Q: How can a binder grip a site where greasy side chains lie among charges and exposed backbone? It has to cover the hydrophobic parts without leaving polar groups stranded. Here the target is a bacterial HIT domain-containing protein and the binder is a nanobody, numbered sequentially rather than by an antibody scheme.

Target: MSFSLHPTLKKDCIELGQLELCRVLLMNDSQFPWLILVPKRENITEIHQLSTTDQQQLIRESSFIAEKLAGLFQADKMNIAALGNMVPQLHIHHVVRYKTDKA

Starting nanobody: EVQLVESGGGLVQPGGSLRLSCAASGFNIRGNHAIGWVRRAPGKGEELVAYIVPILRLTDYADSVKGRFTISADISKNTAYLQMNSLRVEDTAVYYCAKIQSTVTLDVEHWGQGTLVTVSS

Folding the sequences together gives this model.
Amino acid sequence: MSFSLHPTLKKDCIELGQLELCRVLLMNDSQFPWLILVPKRENITEIHQLSTTDQQQLIRESSFIAEKLAGLFQADKMNIAALGNMVPQLHIHHVVRYKTDKA
Amino acid sequence: EVQLVESGGGLVQPGGSLRLSCAASGFNIRGNHAIGWVRRAPGKGEELVAYIVPILRLTDYADSVKGRFTISADISKNTAYLQMNSLRVEDTAVYYCAKIQSTVTLDVEHWGQGTLVTVSS
Repeated sequence: MSFSLHPTLKKDCIELGQLELCRVLLMNDSQFPWLILVPKRENITEIHQLSTTDQQQLIRESSFIAEKLAGLFQADKMNIAALGNMVPQLHIHHVVRYKTDKA
Repeated sequence: EVQLVESGGGLVQPGGSLRLSCAASGFNIRGNHAIGWVRRAPGKGEELVAYIVPILRLTDYADSVKGRFTISADISKNTAYLQMNSLRVEDTAVYYCAKIQSTVTLDVEHWGQGTLVTVSS
């Protein structure tokens, strides 16, 4: 397999396992639940670079993770985003939020 | 300074039980951390036996120990536990508490010093 996780993600996250398309990461040392999905595809930095099939699978896996987190933590909202300019490898943040959180 | 201190190893007959403890210091186990046990038997490589991510209430086990071992954590004592039941001779190993970086590649951030478990009649 030629896929490898970016060194910064390896350093900053705990690798918990994988789904059909994505590696599942936990943001290390954060005091709140923060999962990251990384599609196991080489040279992908953006969602639009994935095949149509993989884009659909990414949404299914993201929705699965979001549903589990929201249920486990009784979330008011899930924040889901592909953010950041320092790590080019595509990674999708999943963060539980509550109405009592500040913006 | 992160430290992991194991205890509870010993000699036990097949079918018996032991409970291992891993007292953590230098970090709070209720954060985003994976804590578990890796065992090394003579002539064999390292095996991730079980891990827990307390904040997620997530536990997982090697197939070889499912149904027999239970991992848990006591947040107030900053301690993880491995309850080992129905022990077999094949479970004989040094058991290391570990703060785990990757369960996929078995990359360990910090190791304990290990505690010997011997299962023998």

A: All structures and binding changes here are computed predictions, not measurements. In the starting model, the binder's CDR3 loop hydrogen-bonds along the target strand containing Glu15 and Leu16. CDR1 meets target Leu26, while CDR2 reaches target Pro33, Leu72 and Phe73. Each candidate makes one swap in the baseline, the best design so far.

Q: What happens with binder Tyr51 to Phe, in CDR2?

A: It is predicted to boost binding and becomes the baseline. Tyrosine's hydrogen bond to the target Leu16 backbone disappears, and phenylalanine only grazes that residue. Binder Asn32 also loses a bond to the target Phe32 backbone, so the contacts don't explain the gain.

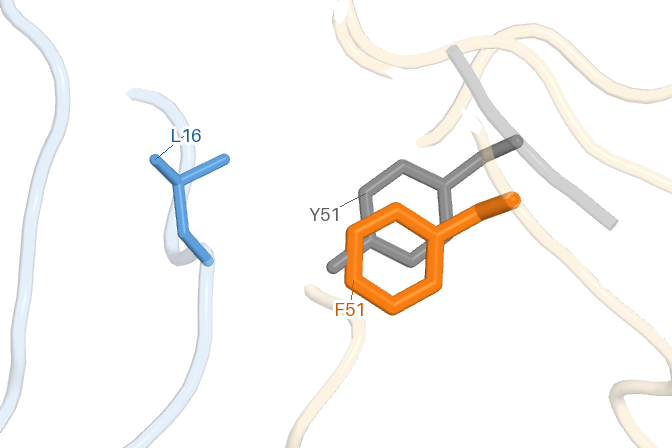
Binder Tyr51 to Phe beside target Leu16, with the old side chain gray, the new one orange and the target blue. Here and below, any dashes link polar atoms that lie close in one sampled model; the text counts only contacts that most of the models share.

Q: And Gln101 to Leu, in CDR3?

A: Predicted affinity is about the same, so the baseline stays. Glutamine's hydrogen bonds to the backbone of target Lys10 and Cys13 go, but the backbone-to-backbone bond with target Glu15 survives, and binder Asn32 regains its lost bond. The glutamine amide seems dispensable.

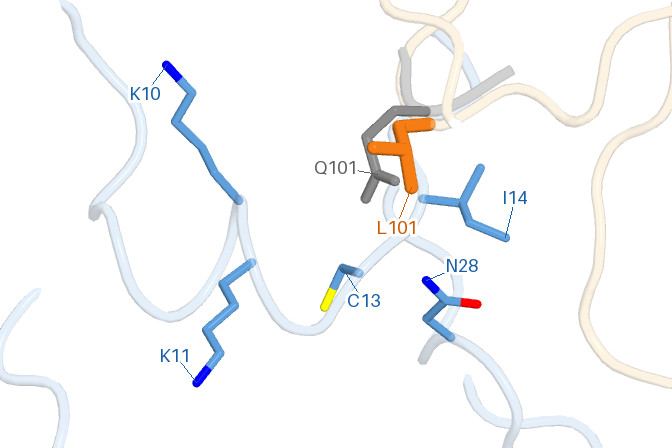
Binder Gln101 to Leu near target Lys10, Lys11 and Cys13.

Q: What about Val104 to Asn, further along that loop?

A: This candidate underperforms badly in silico. Valine rests against target Glu15, Gly17 and Arg23, whereas the asparagine variant cannot be placed reliably. A polar amide may be a poor substitute for that compact hydrocarbon surface.

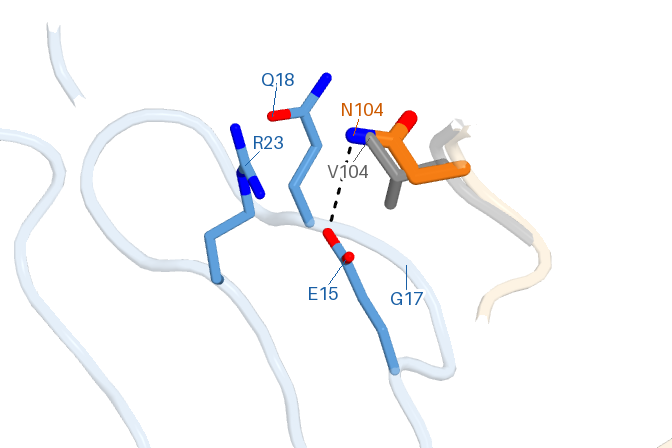
Binder Val104 to Asn near target Glu15, Gly17 and Arg23.

Q: How does Ser102 to Arg fare, also in CDR3?

A: The modelled interaction gets much weaker. Serine nestles against target Glu15 and hydrogen-bonds to it. Arginine offers a complementary charge, yet yields no dependable binding geometry, perhaps because it is too long.

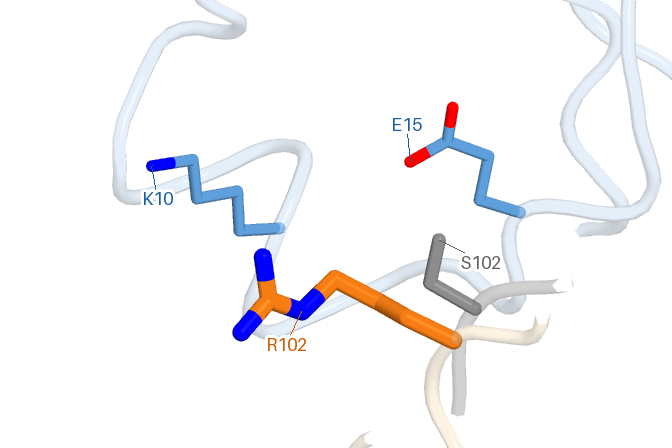
Binder Ser102 to Arg with target Lys10 and Glu15.

Q: And next door, Thr103 to Ser?

A: The predicted effect is neutral, and threonine stays. Both residues make the same hydrogen bonds to the backbone of target Glu15 and Leu16, suggesting that threonine's extra methyl adds little. Binder Asn32 recovers its bond to target Phe32 without evident benefit.

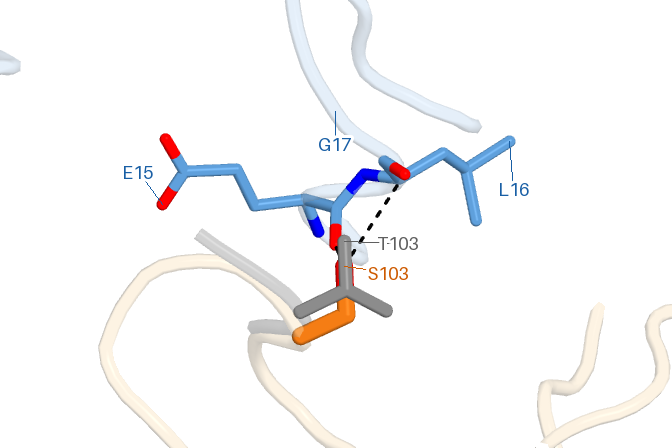
Binder Thr103 to Ser alongside target Glu15, Leu16 and Gly17.

Q: What does Ser102 to Phe do?

A: It is predicted to diminish binding sharply. The hydroxyl that bonds to target Glu15 is gone, and the complex becomes uncertain. A bulky ring probably cannot sit so close to the target strand.

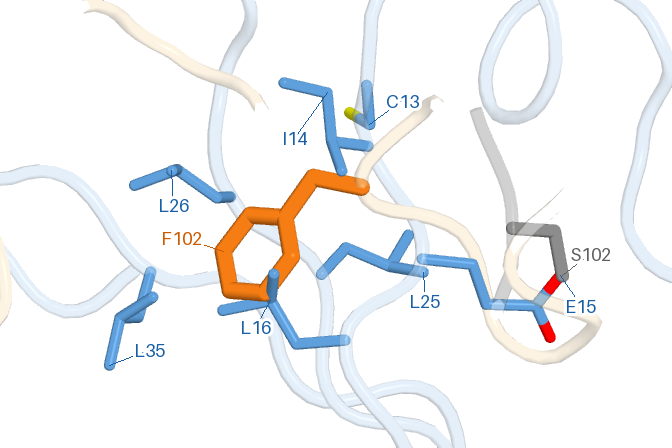
Binder Ser102 to Phe, overlaid on the earlier design's pose, near target Ile14, Glu15 and Leu16.

Q: What about Val104 to His?

A: Predicted affinity is far lower. Valine's fit against target Glu15, Gly17 and Arg23 gives way to an unreliable model. Histidine and asparagine are both more polar than valine and lack its early branch, so either polarity or shape could be responsible.

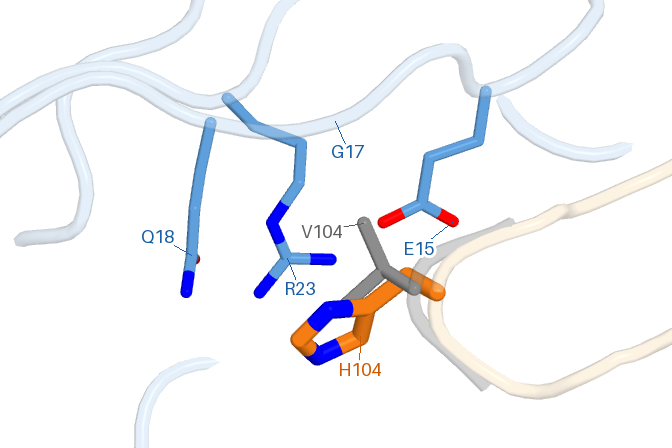
Binder Val104 to His beside target Glu15, Gly17 and Arg23.

Q: And Ser102 to His?

A: The predicted effect is strongly negative. Histidine can form hydrogen bonds, but no trustworthy arrangement emerges to replace serine's contact with target Glu15. Being polar is apparently not enough here.

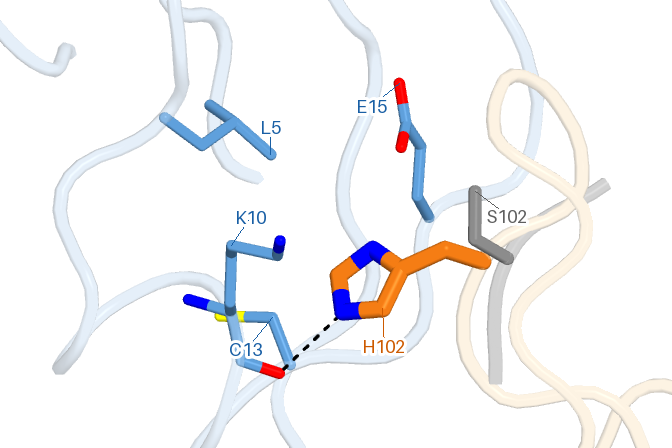
Binder Ser102 to His near target Lys10, Cys13 and Glu15.

Q: In CDR1, what comes of Asn32 to Pro?

A: It outperforms the baseline in silico and is carried forward with Phe51. Asparagine touches target Leu26 and hydrogen-bonds to target Met27 and Ser30. Proline gives up those bonds and lies against target Leu26, Asn28 and Ser30. Its nonpolar ring may suit the leucine, and its rigidity may steady the loop.

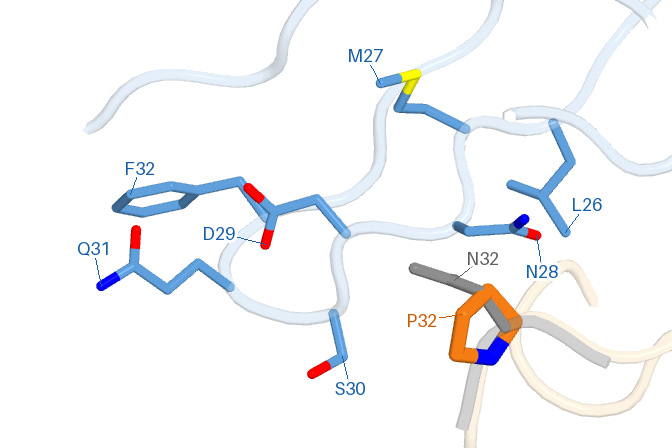
Binder Asn32 to Pro among target Leu26, Met27, Asn28 and Ser30.

Q: How about Ile55 to Phe, in CDR2?

A: The modelled interaction gets stronger, and Phe55 joins the baseline. Isoleucine contacts target Phe73, while phenylalanine also reaches target Leu26 and Pro33. The broader ring plausibly covers this hydrophobic patch better, although binder Pro32 loses touch with target Ser30.

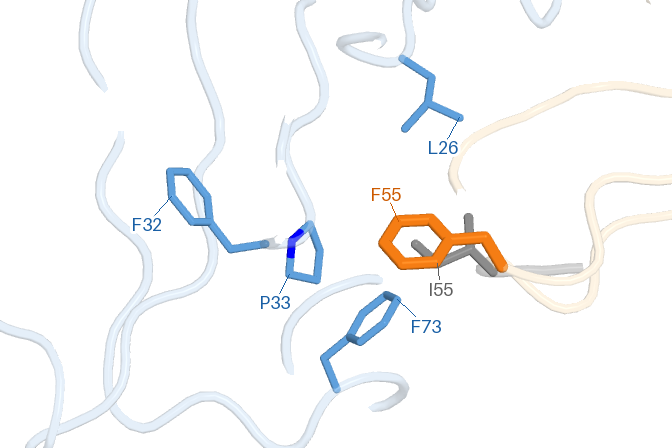
Binder Ile55 to Phe with target Leu26, Pro33 and Phe73.

Q: What happens with Pro32 to Trp?

A: It underperforms by a wide margin in silico. Tryptophan keeps proline's contact with target Leu26 and adds target Asp29 and Ser30, but binder Phe55 loses its hold on that leucine. The large ring may disturb neighboring packing, or the loop may miss proline's stiffness.

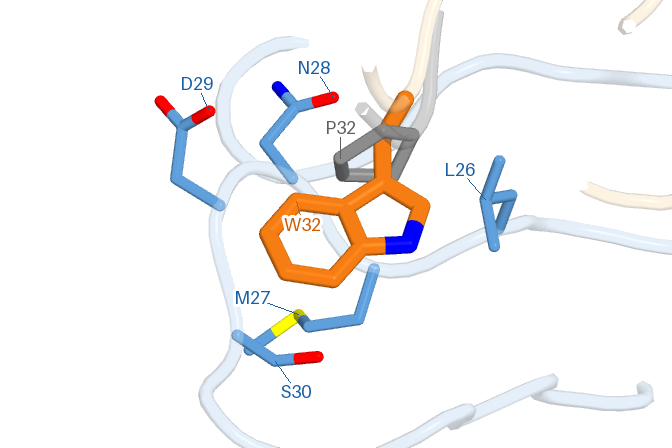
Binder Pro32 to Trp near target Leu26, Asp29 and Ser30.

Q: What does Ser102 to Arg do on the present baseline?

A: Predicted affinity is again much lower. Serine's hydrogen bond to target Glu15 is removed, and the binder finds no convincing placement. The gains in the other loops do not rescue this swap.

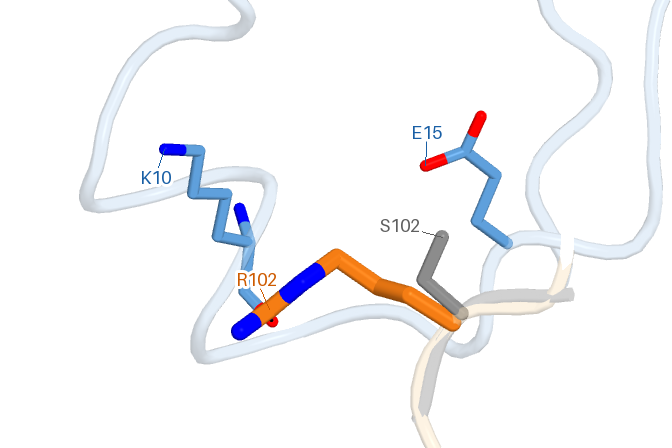
Binder Ser102 to Arg beside target Lys10 and Glu15.

Q: And Ser102 to Asp?

A: The modelled interaction gets far weaker. Aspartate still touches target Glu15, but puts a negative charge beside it where serine offers a hydrogen bond. Repulsion is the likely cause. Together, the swaps here suggest a need for something both small and uncharged.

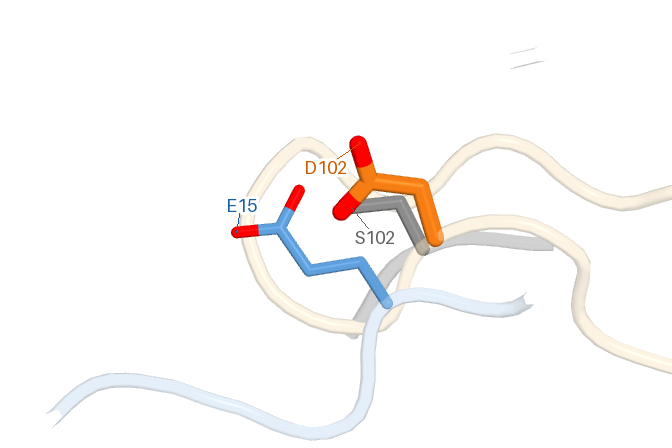
Binder Ser102 to Asp next to target Glu15.

Q: What about Phe51 to Tyr, restoring the starting residue?

A: The predicted effect is negative, so Phe51 stays. Tyrosine leans on target Gly17 instead of brushing target Leu16, and binder Thr103 loses its packing against that leucine. The hydroxyl may subtly alter how CDR3 sits.

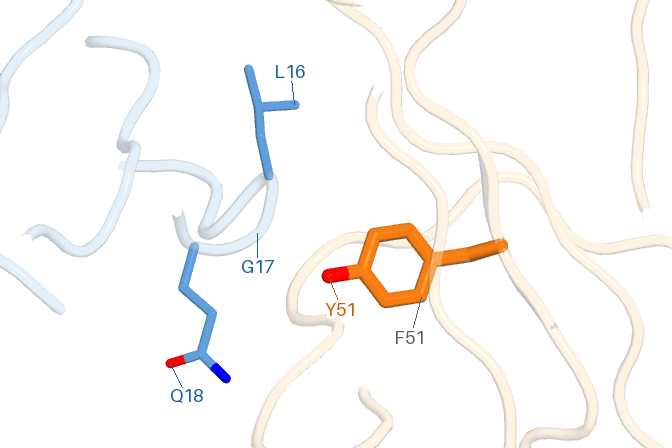
Binder Phe51 to Tyr, with the old binder overlaid on the new pose, near target Leu16, Gly17 and Gln18.

Q: How does Gln101 to Asn fare?

A: Modelled binding is essentially unchanged, and glutamine stays. Like leucine, asparagine drops the bonds to target Lys10 and Cys13 while keeping the backbone pairing with target Glu15. This position seems to contribute mainly through its backbone.

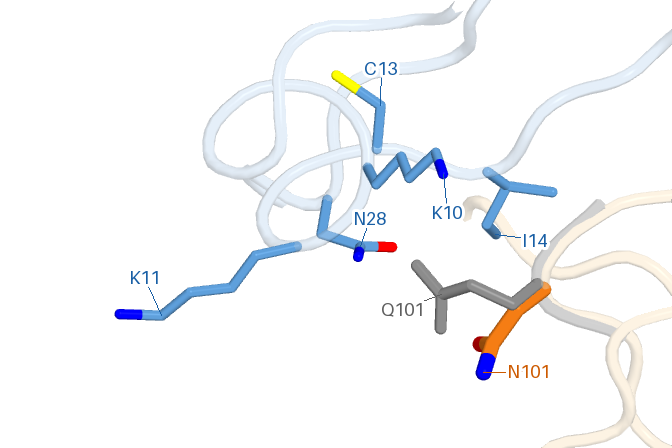
Binder Gln101 to Asn near target Lys10, Lys11 and Cys13.

Q: And Ala34 to Thr, in CDR1?

A: This swap is predicted to diminish binding. Alanine only skims target Ile14, and threonine adds just a faint contact with target Leu16. Meanwhile, packing is lost between binder Phe55 and target Phe73, and between binder Thr103 and target Leu16. The added bulk may nudge both loops out of position.

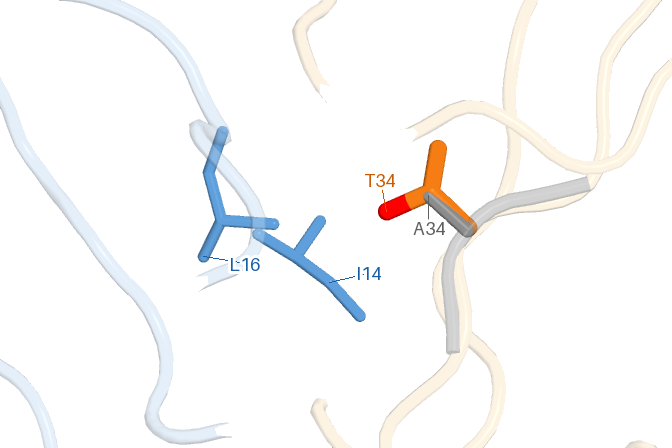
Binder Ala34 to Thr with target Ile14 and Leu16.

Q: What does Arg57 to Asn do, in CDR2?

A: Predicted affinity is lower. Arginine lies against target Leu72, probably using its long hydrocarbon stem, whereas asparagine makes no consistent contact. The binder shifts: its Arg30 meets target Leu72, its Pro32 meets target Phe73, and its Phe55 leaves the hydrophobic patch for target Lys68. Arg57 may therefore help set the binder's orientation.

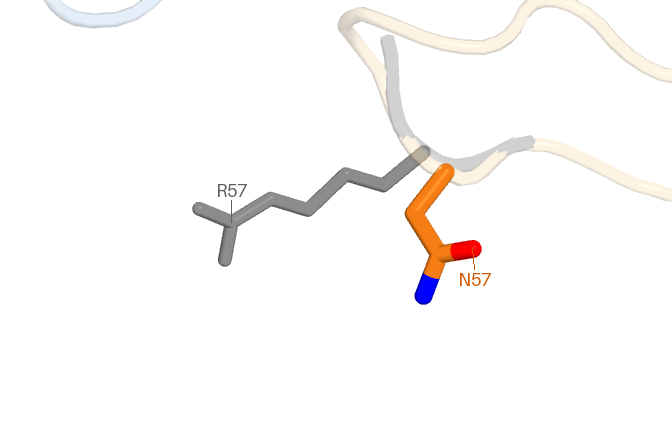
Binder Arg57 to Asn, with the old binder overlaid on the new pose and no target residue near enough to draw.

Q: Which design comes out best overall?

A: The one combining Tyr51 to Phe, Asn32 to Pro and Ile55 to Phe. It far outperforms the starting nanobody in silico, and its interface is predicted with confidence.

Its sequence: EVQLVESGGGLVQPGGSLRLSCAASGFNIRGPHAIGWVRRAPGKGEELVAFIVPFLRLTDYADSVKGRFTISADISKNTAYLQMNSLRVEDTAVYYCAKIQSTVTLDVEHWGQGTLVTVSS

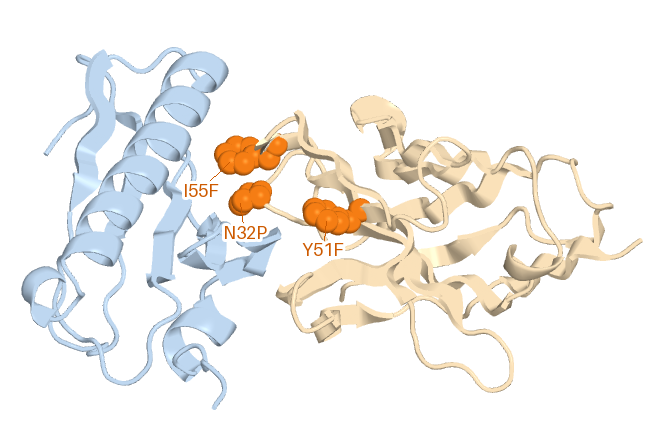
The whole final complex, with the target pale blue, the binder pale orange and the changed side chains Pro32, Phe51 and Phe55 as orange spheres.

Q: So what does this target want from a binder?

A: The predictions favor two kinds of contact. One is hydrogen bonding along the target strand at Glu15 and Leu16, supplied by binder positions 101 to 103. Position 101 tolerates glutamine, leucine or asparagine, and 103 accepts threonine or serine. Position 102 does best with serine's small, neutral hydroxyl, and the adjoining packing at 104 with compact, nonpolar valine.

The other is hydrophobic cover over target Leu26, Pro33, Leu72 and Phe73. The binder provides it with rigid Pro32, aromatic Phe55, long Arg57 and Leu56, whose role is inferred from contacts alone. Elsewhere on the binder, the models prefer phenylalanine to tyrosine at 51 and alanine to threonine at 34.

They disfavor bulk or charge at binder position 102, polar replacements at 104, tryptophan at 32 and shortening Arg57 to asparagine. Beware of swaps that add a local contact while loosening packing elsewhere, especially around binder Phe55.